# Reading a nanobody interface on a viral glutaredoxin-domain protein

The target is a glutaredoxin domain-containing protein from a viral metagenome, possibly one domain of a longer chain. Its site combines strand and loop residues with a helix near the C-terminus and the tail beyond it.

Target sequence: MDYLQPMDGIYTIYTRSGCSYCKMVMELLKHENPAVDEVCCDEYIAHSKPQFFQFIKQIAGKEHKTFPVVFLDREFIGGYTETKAFLEYLDTLPKS

Starting nanobody (VHH): EVQLVESGGGLVQAGGSLRLSCVASGITLKGRELAWYRQPPGNERDWVATIIIGVKRYADSVKGRFTVSRDNAKNTLYLQMNSLEPEDTATYYCWDNEDEIWGQGTLVTVSS

The predicted pose of the binder on its target:
């Protein structure tokens, strides 16, 4: 199974159908940040859920077995909670 | 041993450009919050720019003229400085927020 990779310079969000936190993180990022690339993983999960999450572990550098899975500039951020915290931290920095 | 080493400073005329480099050893810069600061002669260190992953923030005084970037393959942080002004004269330092480590600094002198 060939998995789509995270993209340079933008958010890449791995989602599945029926995922409320996936919808929440998409809304959170859509209004505040650069382009967002959503990767719907329904086919990946249907083929092999363990294989898909092994791919995620490999590119994230740690185990993450829930949706959403969020990257920025090909670097792992986490799920919804981690993404929200990351954006809140960015708001504490001096404005450019 | 963790080290940050700045280079690329020098004497440049107003309106000119310089590119500063900060090479890291003993740590990997990928994923870290990194910054440039500068210390004008006889003054405190002032924040210049921050990069966290792909997010970049700048002090108002340099916005539109300076660009921070990182090359993960070279483990190097950069500061591209354009349209330099005499007020940009300072020793420039890179900083790693996670380990709270400063580089030794590189002097930039902008003549009128």
């Amino acid at each position: 199974m060939d998995y789509l990779q995270p993209m340079d310079g933008i958010y890449t969000i791995y989602t599945r159908s029926g995922c409320s936190y996936c919808k929440m993180v998409m809304e959170l990022l859509k209004h505040e940040n650069p382009a967002v690339d959503e990767v719907c993983c329904d086919e990946y999960i249907a083929h092999s859920k363990p294989q898909f999450f092994q791919f995620i572990k490999q590119i994230a550098g740690k185990e993450h077995k829930t949706f959403p899975v969020v990257f920025l500039d090909r670097e792992f951020i986490g799920g919804y909670t981690e993404t929200k915290a990351f954006l809140e931290y960015l708001d504490t920095l001096p404005k450019s | 041993e963790v080290q940050l080493v700045e280079s690329g400073g020098g004497l440049v005329q107003a309106g000119g450009s310089l590119r500063l480099s900060c090479v890291a050893s003993g740590i990997t810069l990928k994923g870290r919050e990194l910054a440039w600061y500068r210390q004008p002669p006889g003054n405190e260190r002032d924040w210049v720019a921050t990069i966290i992953i792909g997010v970049k923030r700048y002090a108002d005084s340099v916005k539109g003229r300076f660009t921070v970037s990182r090359d993960n393959a070279k483990n190097t942080l950069y500061l591209q400085m354009n349209s330099l002004e005499p007020e940009d004269t300072a020793t420039y330092y890179c900083w790693d927020n996670e380990d709270e480590i400063w580089g030794q600094g590189t002097l930039v002198t902008v003549s009128s």

Numbering is sequential along each chain, with no antibody scheme applied. All structures and effects here are computed predictions, plausible but untested by experiment. Substitutions always belong to the binder, and each mutant is made from and compared with the current lead, initially the starting nanobody.

## K30R, G31A and V55I

In CDR1, Lys30 rests against target Glu75 and Gly31 grazes it, while CDR2's Val55 meets target Leu90. The mutant ranks better and becomes the current lead. Arg30 forms a salt bridge with Glu75, Ala31 still only grazes it, and Ile55 adds target Leu72. Charge pairing and extra hydrophobic contact may both contribute.

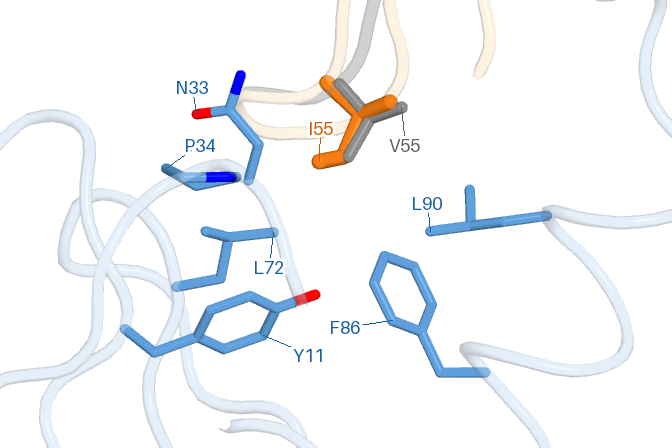
V55I near target Pro34, Leu72, Phe86 and Leu90, with the old side chain gray, the new one orange and target residues blue. The close-ups each come from a single predicted structure, whose polar contacts are dashed; the description keeps to bonds found in a majority of the models.

## I53V, R57G and Y58W

In CDR2, Ile53 contacts target Leu72, Glu75 and Phe86, Arg57 hydrogen-bonds to the target's Leu90 backbone, and Tyr58 skims its tail. Predicted binding is much weaker. The mutant cannot be placed reliably, perhaps because it trims a hydrophobic anchor and removes a hydrogen-bonding side chain together.

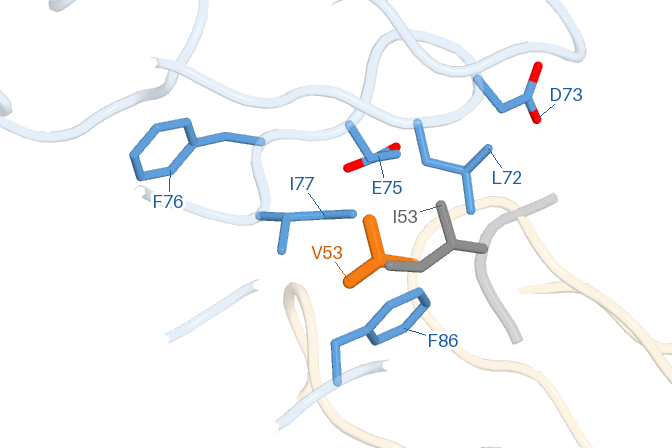
I53V beside target Leu72, Glu75 and Phe86.

## G54A

CDR2's Gly54 lightly touches target Leu72 and Asp73. Alanine is predicted to boost binding and joins the current lead. It sits against both residues and target Gly9, so its methyl group probably fills a small gap. The gain comes although the binder's Arg57 hydrogen bond is absent from this model.

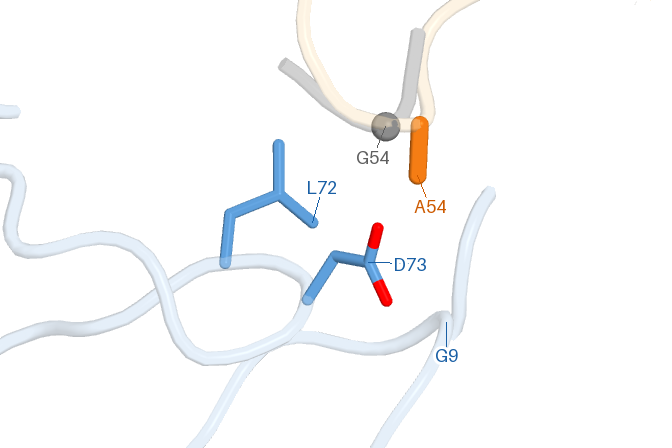
G54A beside target Gly9, Leu72 and Asp73.

## E100G

Glu100, in CDR3, makes no lasting contact with the target. The substitution is predicted to be harmless but brings no gain, so the current lead stays. Glycine makes no steady contact either.

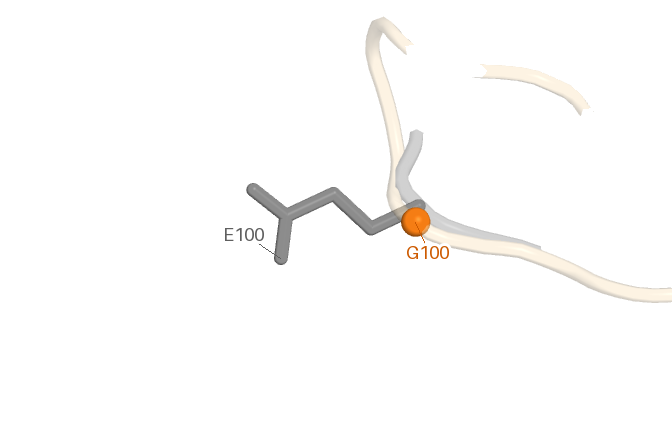
E100G, with no target residue near enough to draw.

## Y58F

Binder Tyr58 just brushes target Lys95. The ranking hardly moves, and tyrosine is kept. Phenylalanine brushes target Ser96 instead, suggesting that the hydroxyl does little here.

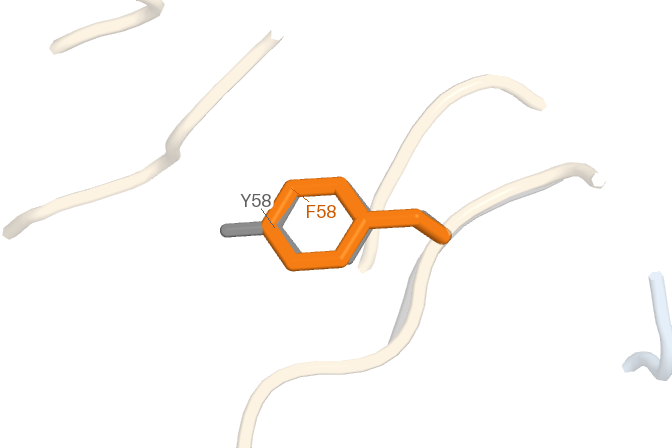
Y58F, with no target residue close enough to show.

## I52L, N97Q and E100G

CDR2's Ile52 lies against target Phe86, Tyr89 and Leu93. In CDR3, Asn97 grazes Tyr89 and Glu100 has no steady partner. This mutant is a better predicted binder and becomes the current lead.

Leu52 keeps both aromatic contacts, binder Thr50 takes over Leu93, and Gln97 remains marginal. Improved packing is a plausible cause. E100G was neutral alone, but the other two substitutions cannot be separated.

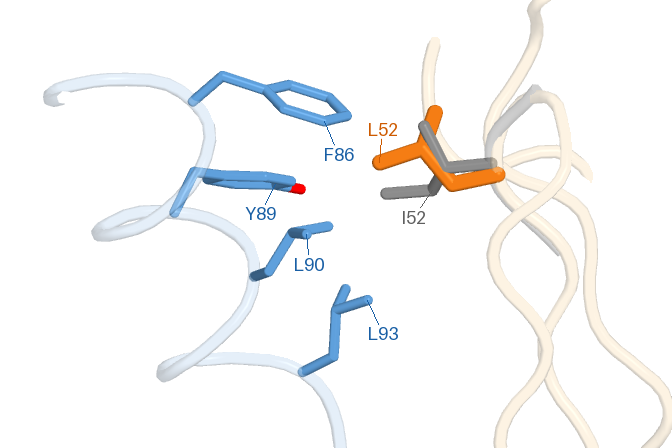
I52L among target Phe86, Tyr89, Leu90 and Leu93.

## I53N, A59L and Q97D

Binder Ile53 now contacts target Leu72, Asp73, Glu75 and Phe86, whereas Ala59 and Gln97 only skim target Ser96 and Tyr89, respectively. The mutant ranks far worse and yields no dependable complex. Polar asparagine against leucine and phenylalanine is the likeliest problem, though it is not tested alone.

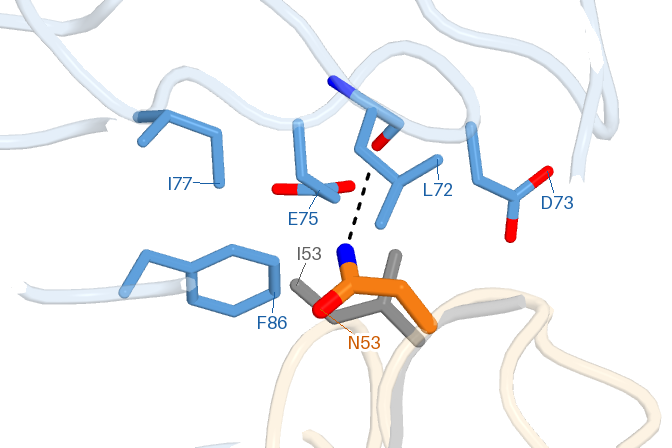
I53N near target Leu72, Asp73, Glu75 and Phe86.

## A54L

Binder Ala54 nestles against target Gly9, Leu72 and Asp73. Leucine is predicted to diminish binding sharply. It also reaches target Pro34, but binder Trp47 and Asp60 lose target Ser96, and Thr50 loses target Leu93. The gap probably suits a methyl group, with greater bulk shifting the binder.

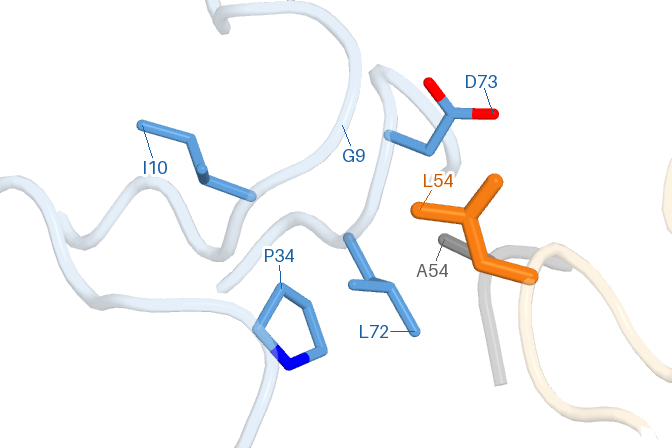
A54L near target Gly9, Pro34, Leu72 and Asp73.

## R30S, A31G and A54G

Binder Arg30 and Ala31 both meet target Glu75, Arg30 through a salt bridge, and Ala54 occupies its gap. Together the substitutions are predicted to be very harmful.

Ser30 and the Gly31 backbone hydrogen-bond to Glu75, and binder Arg70 takes up a salt bridge with it. However, Gly54 makes only faint contact, and the binder loses contacts with target Leu93 and Ser96. Undoing G54A probably explains part of the drop.

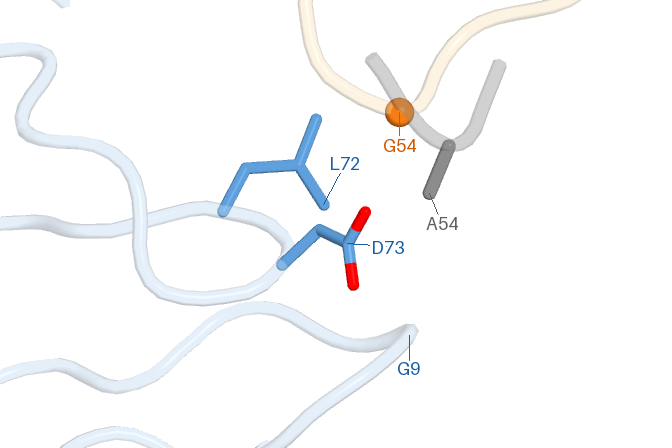
A54G beside target Gly9, Leu72 and Asp73.

## L52M

Binder Leu52 sits against target Phe86 and Tyr89. Methionine makes a much poorer predicted binder. It keeps both contacts and adds target Leu90, while binder Thr50 loses target Leu93. The contacts hardly explain so large a drop, though a branched side chain may fit better than a long, flexible one.

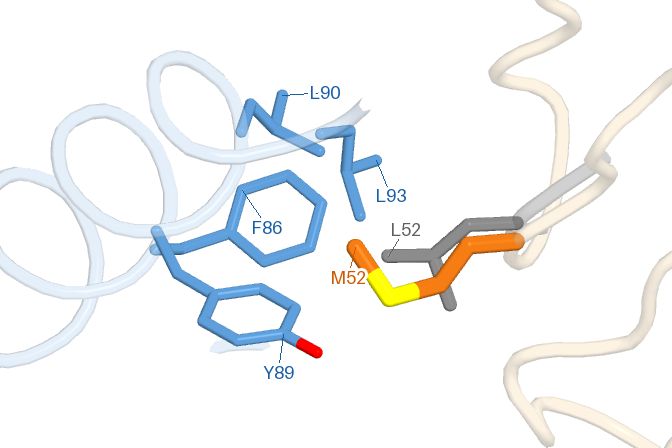
L52M among target Phe86, Tyr89, Leu90 and Leu93.

## A54G, I55Q and Y58L

Next to binder Ala54 in its gap, Ile55 contacts target Pro34, Leu72, Phe86 and Leu90. Tyr58 grazes target Ser96. The mutant ranks far worse, with no trustworthy placement. Emptying the gap while putting an amide into a hydrophobic patch probably undermines the interface.

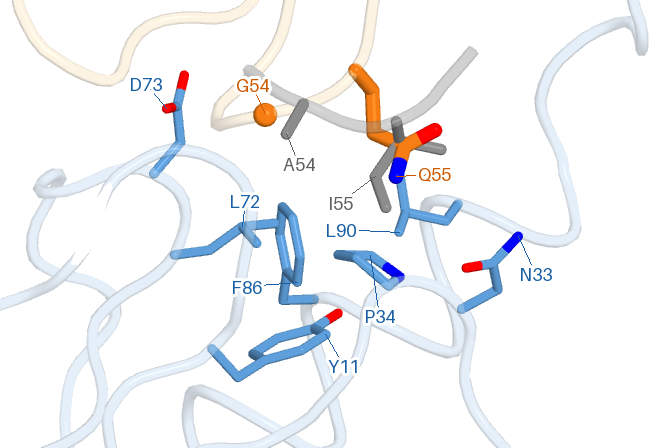
I55Q and A54G near target Pro34, Leu72, Asp73, Phe86 and Leu90.

## R57F

In the current lead, binder Arg57 again hydrogen-bonds to the backbone of target Leu90. With phenylalanine, predicted binding is far weaker. The ring touches target Leu90, Leu93 and Lys95 but cannot form that bond, and binder Thr50 loses Leu93. This spot near the helix end seems to prefer a flexible, positive donor.

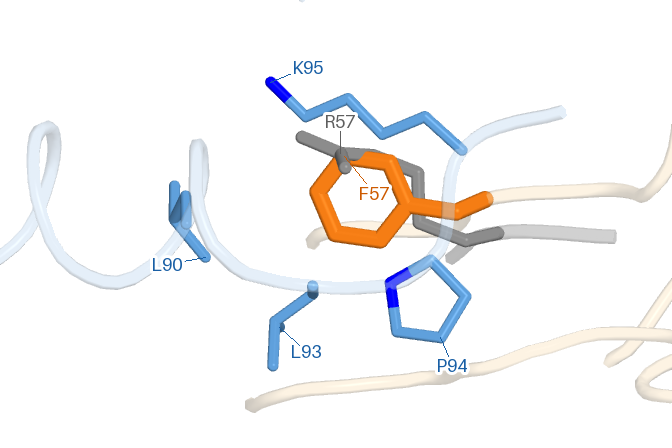
R57F beside target Leu90, Leu93, Pro94 and Lys95.

## A59N

Binder Ala59 has only a glancing contact with target Ser96. Asparagine leaves predicted binding essentially unchanged and is not adopted. Its contact is equally faint, as suits a peripheral position.

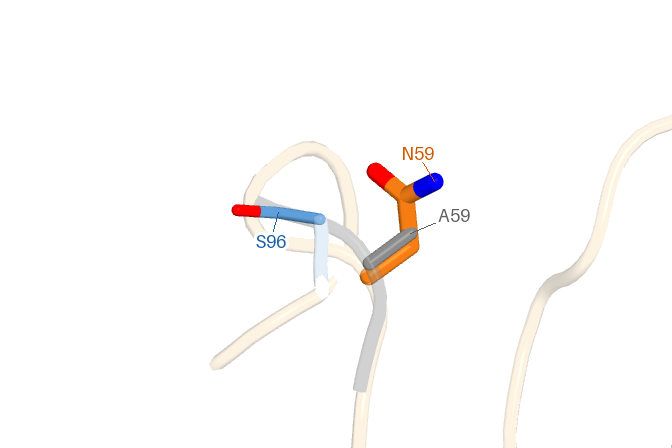
A59N near target Ser96.

## E33L

CDR1's Glu33 hydrogen-bonds to target Tyr89 and lies against both it and target Leu93. The substitution is predicted to be harmful. Leucine retains the packing but loses the hydrogen bond, the likely cost, and binder Thr50 again parts from Leu93.

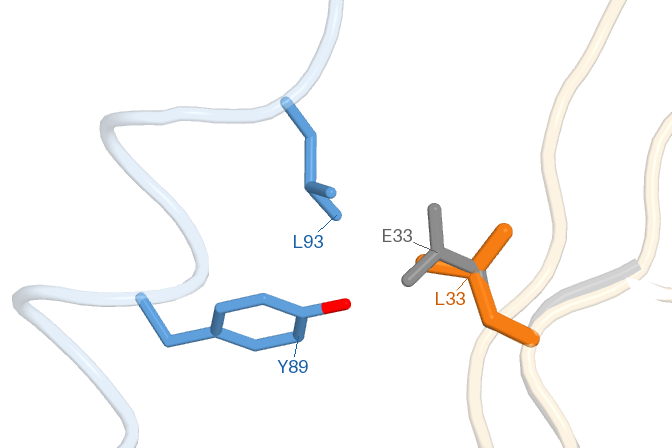
E33L beside target Tyr89 and Leu93.

## A31G, I53L and Q97E

Binder Ala31 meets target Glu75, Ile53 spans target Leu72, Asp73, Glu75 and Phe86, and Gln97 skims target Tyr89. The mutant ranks worse.

Gly31 and Glu97 make no steady contact, and Leu53 loses Asp73, which forms a salt bridge with binder Arg70. Binder Thr50 and Ala54 lose target Leu93 and Leu72, respectively. Looser packing may be responsible, but no single substitution can be blamed.

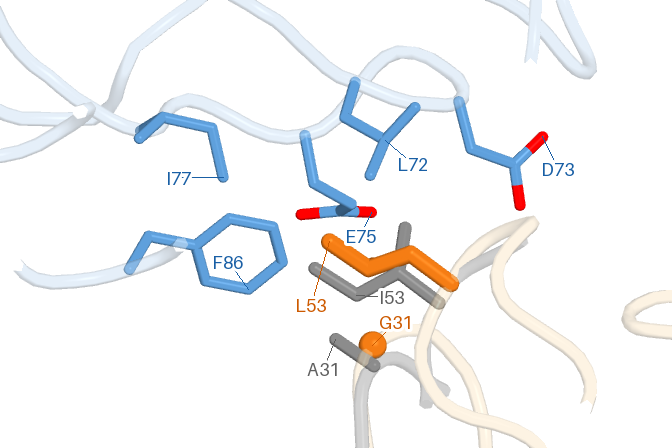
I53L and A31G near target Leu72, Asp73, Glu75 and Phe86.

## T50E, R57V and A59S

CDR2's Thr50 rests on target Leu93, Arg57 bonds to the target's Leu90 backbone, and Ala59 grazes target Ser96. The result is a far poorer predicted binder whose position is uncertain. A charge beside leucine and a missing hydrogen-bond donor could both contribute.

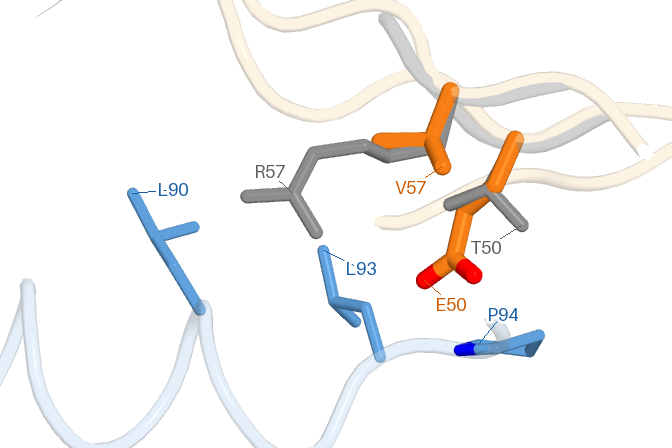
R57V and T50E near target Leu90, Leu93 and Pro94, with the mutant laid onto the current lead's pose.

## T50V, R57K and Y58T

Binder Thr50 and Arg57 engage target Leu93 and Leu90 as before, and Tyr58 brushes target Ser96. Predicted binding is weaker. Val50 keeps Leu93, Lys57 keeps the backbone hydrogen bond and also touches Leu93, and Thr58 grazes target Lys95. These largely preserved contacts do not explain the decline.

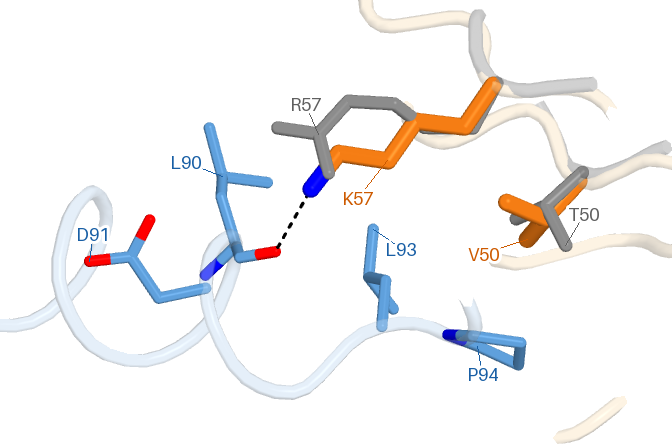
R57K and T50V near target Leu90, Asp91, Leu93 and Pro94.

## The resulting design

The best design carries K30R, G31A, I52L, G54A, V55I, N97Q and E100G. It ranks far better than the start, and its interface is predicted with confidence.

Final sequence: EVQLVESGGGLVQAGGSLRLSCVASGITLRARELAWYRQPPGNERDWVATILIAIKRYADSVKGRFTVSRDNAKNTLYLQMNSLEPEDTATYYCWDQEDGIWGQGTLVTVSS

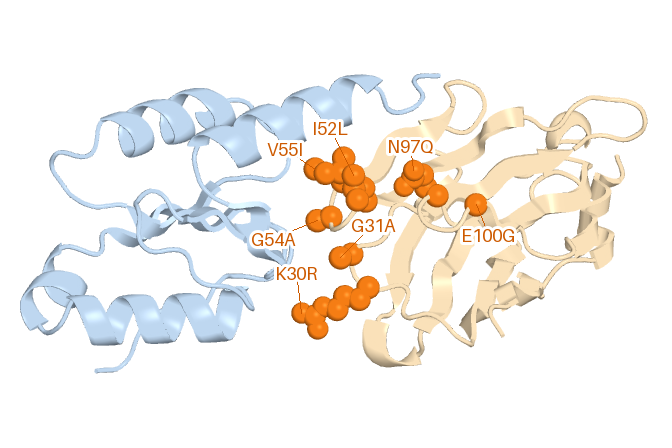
The final complex, with the target pale blue, the binder pale orange and side chains that differ from the start as orange spheres.

## What this target wants

The predictions favor a hydrophobic CDR2 core, with binder Leu52, Ile53 and Ile55 covering target Pro34, Leu72, Phe86, Tyr89 and Leu90. The clearest single gain is binder Ala54, which outranks both glycine and leucine.

Around this core, they favor three polar partnerships: binder Arg30 with target Glu75, binder Glu33 with target Tyr89, and binder Arg57 with the target's Leu90 backbone. Binder Ala31 adds packing at target Glu75, Thr50 covers target Leu93, and framework Trp47 and Asp60 meet the target's tail. Binder positions 58, 59 and 100 tolerate the single substitutions tried.

The predictions argue against bulk at binder position 54, methionine at 52, and hydrophobic replacements for Glu33 or Arg57. Polar residues at 53 and 55 also look unfavorable, although that evidence comes only from combined substitutions.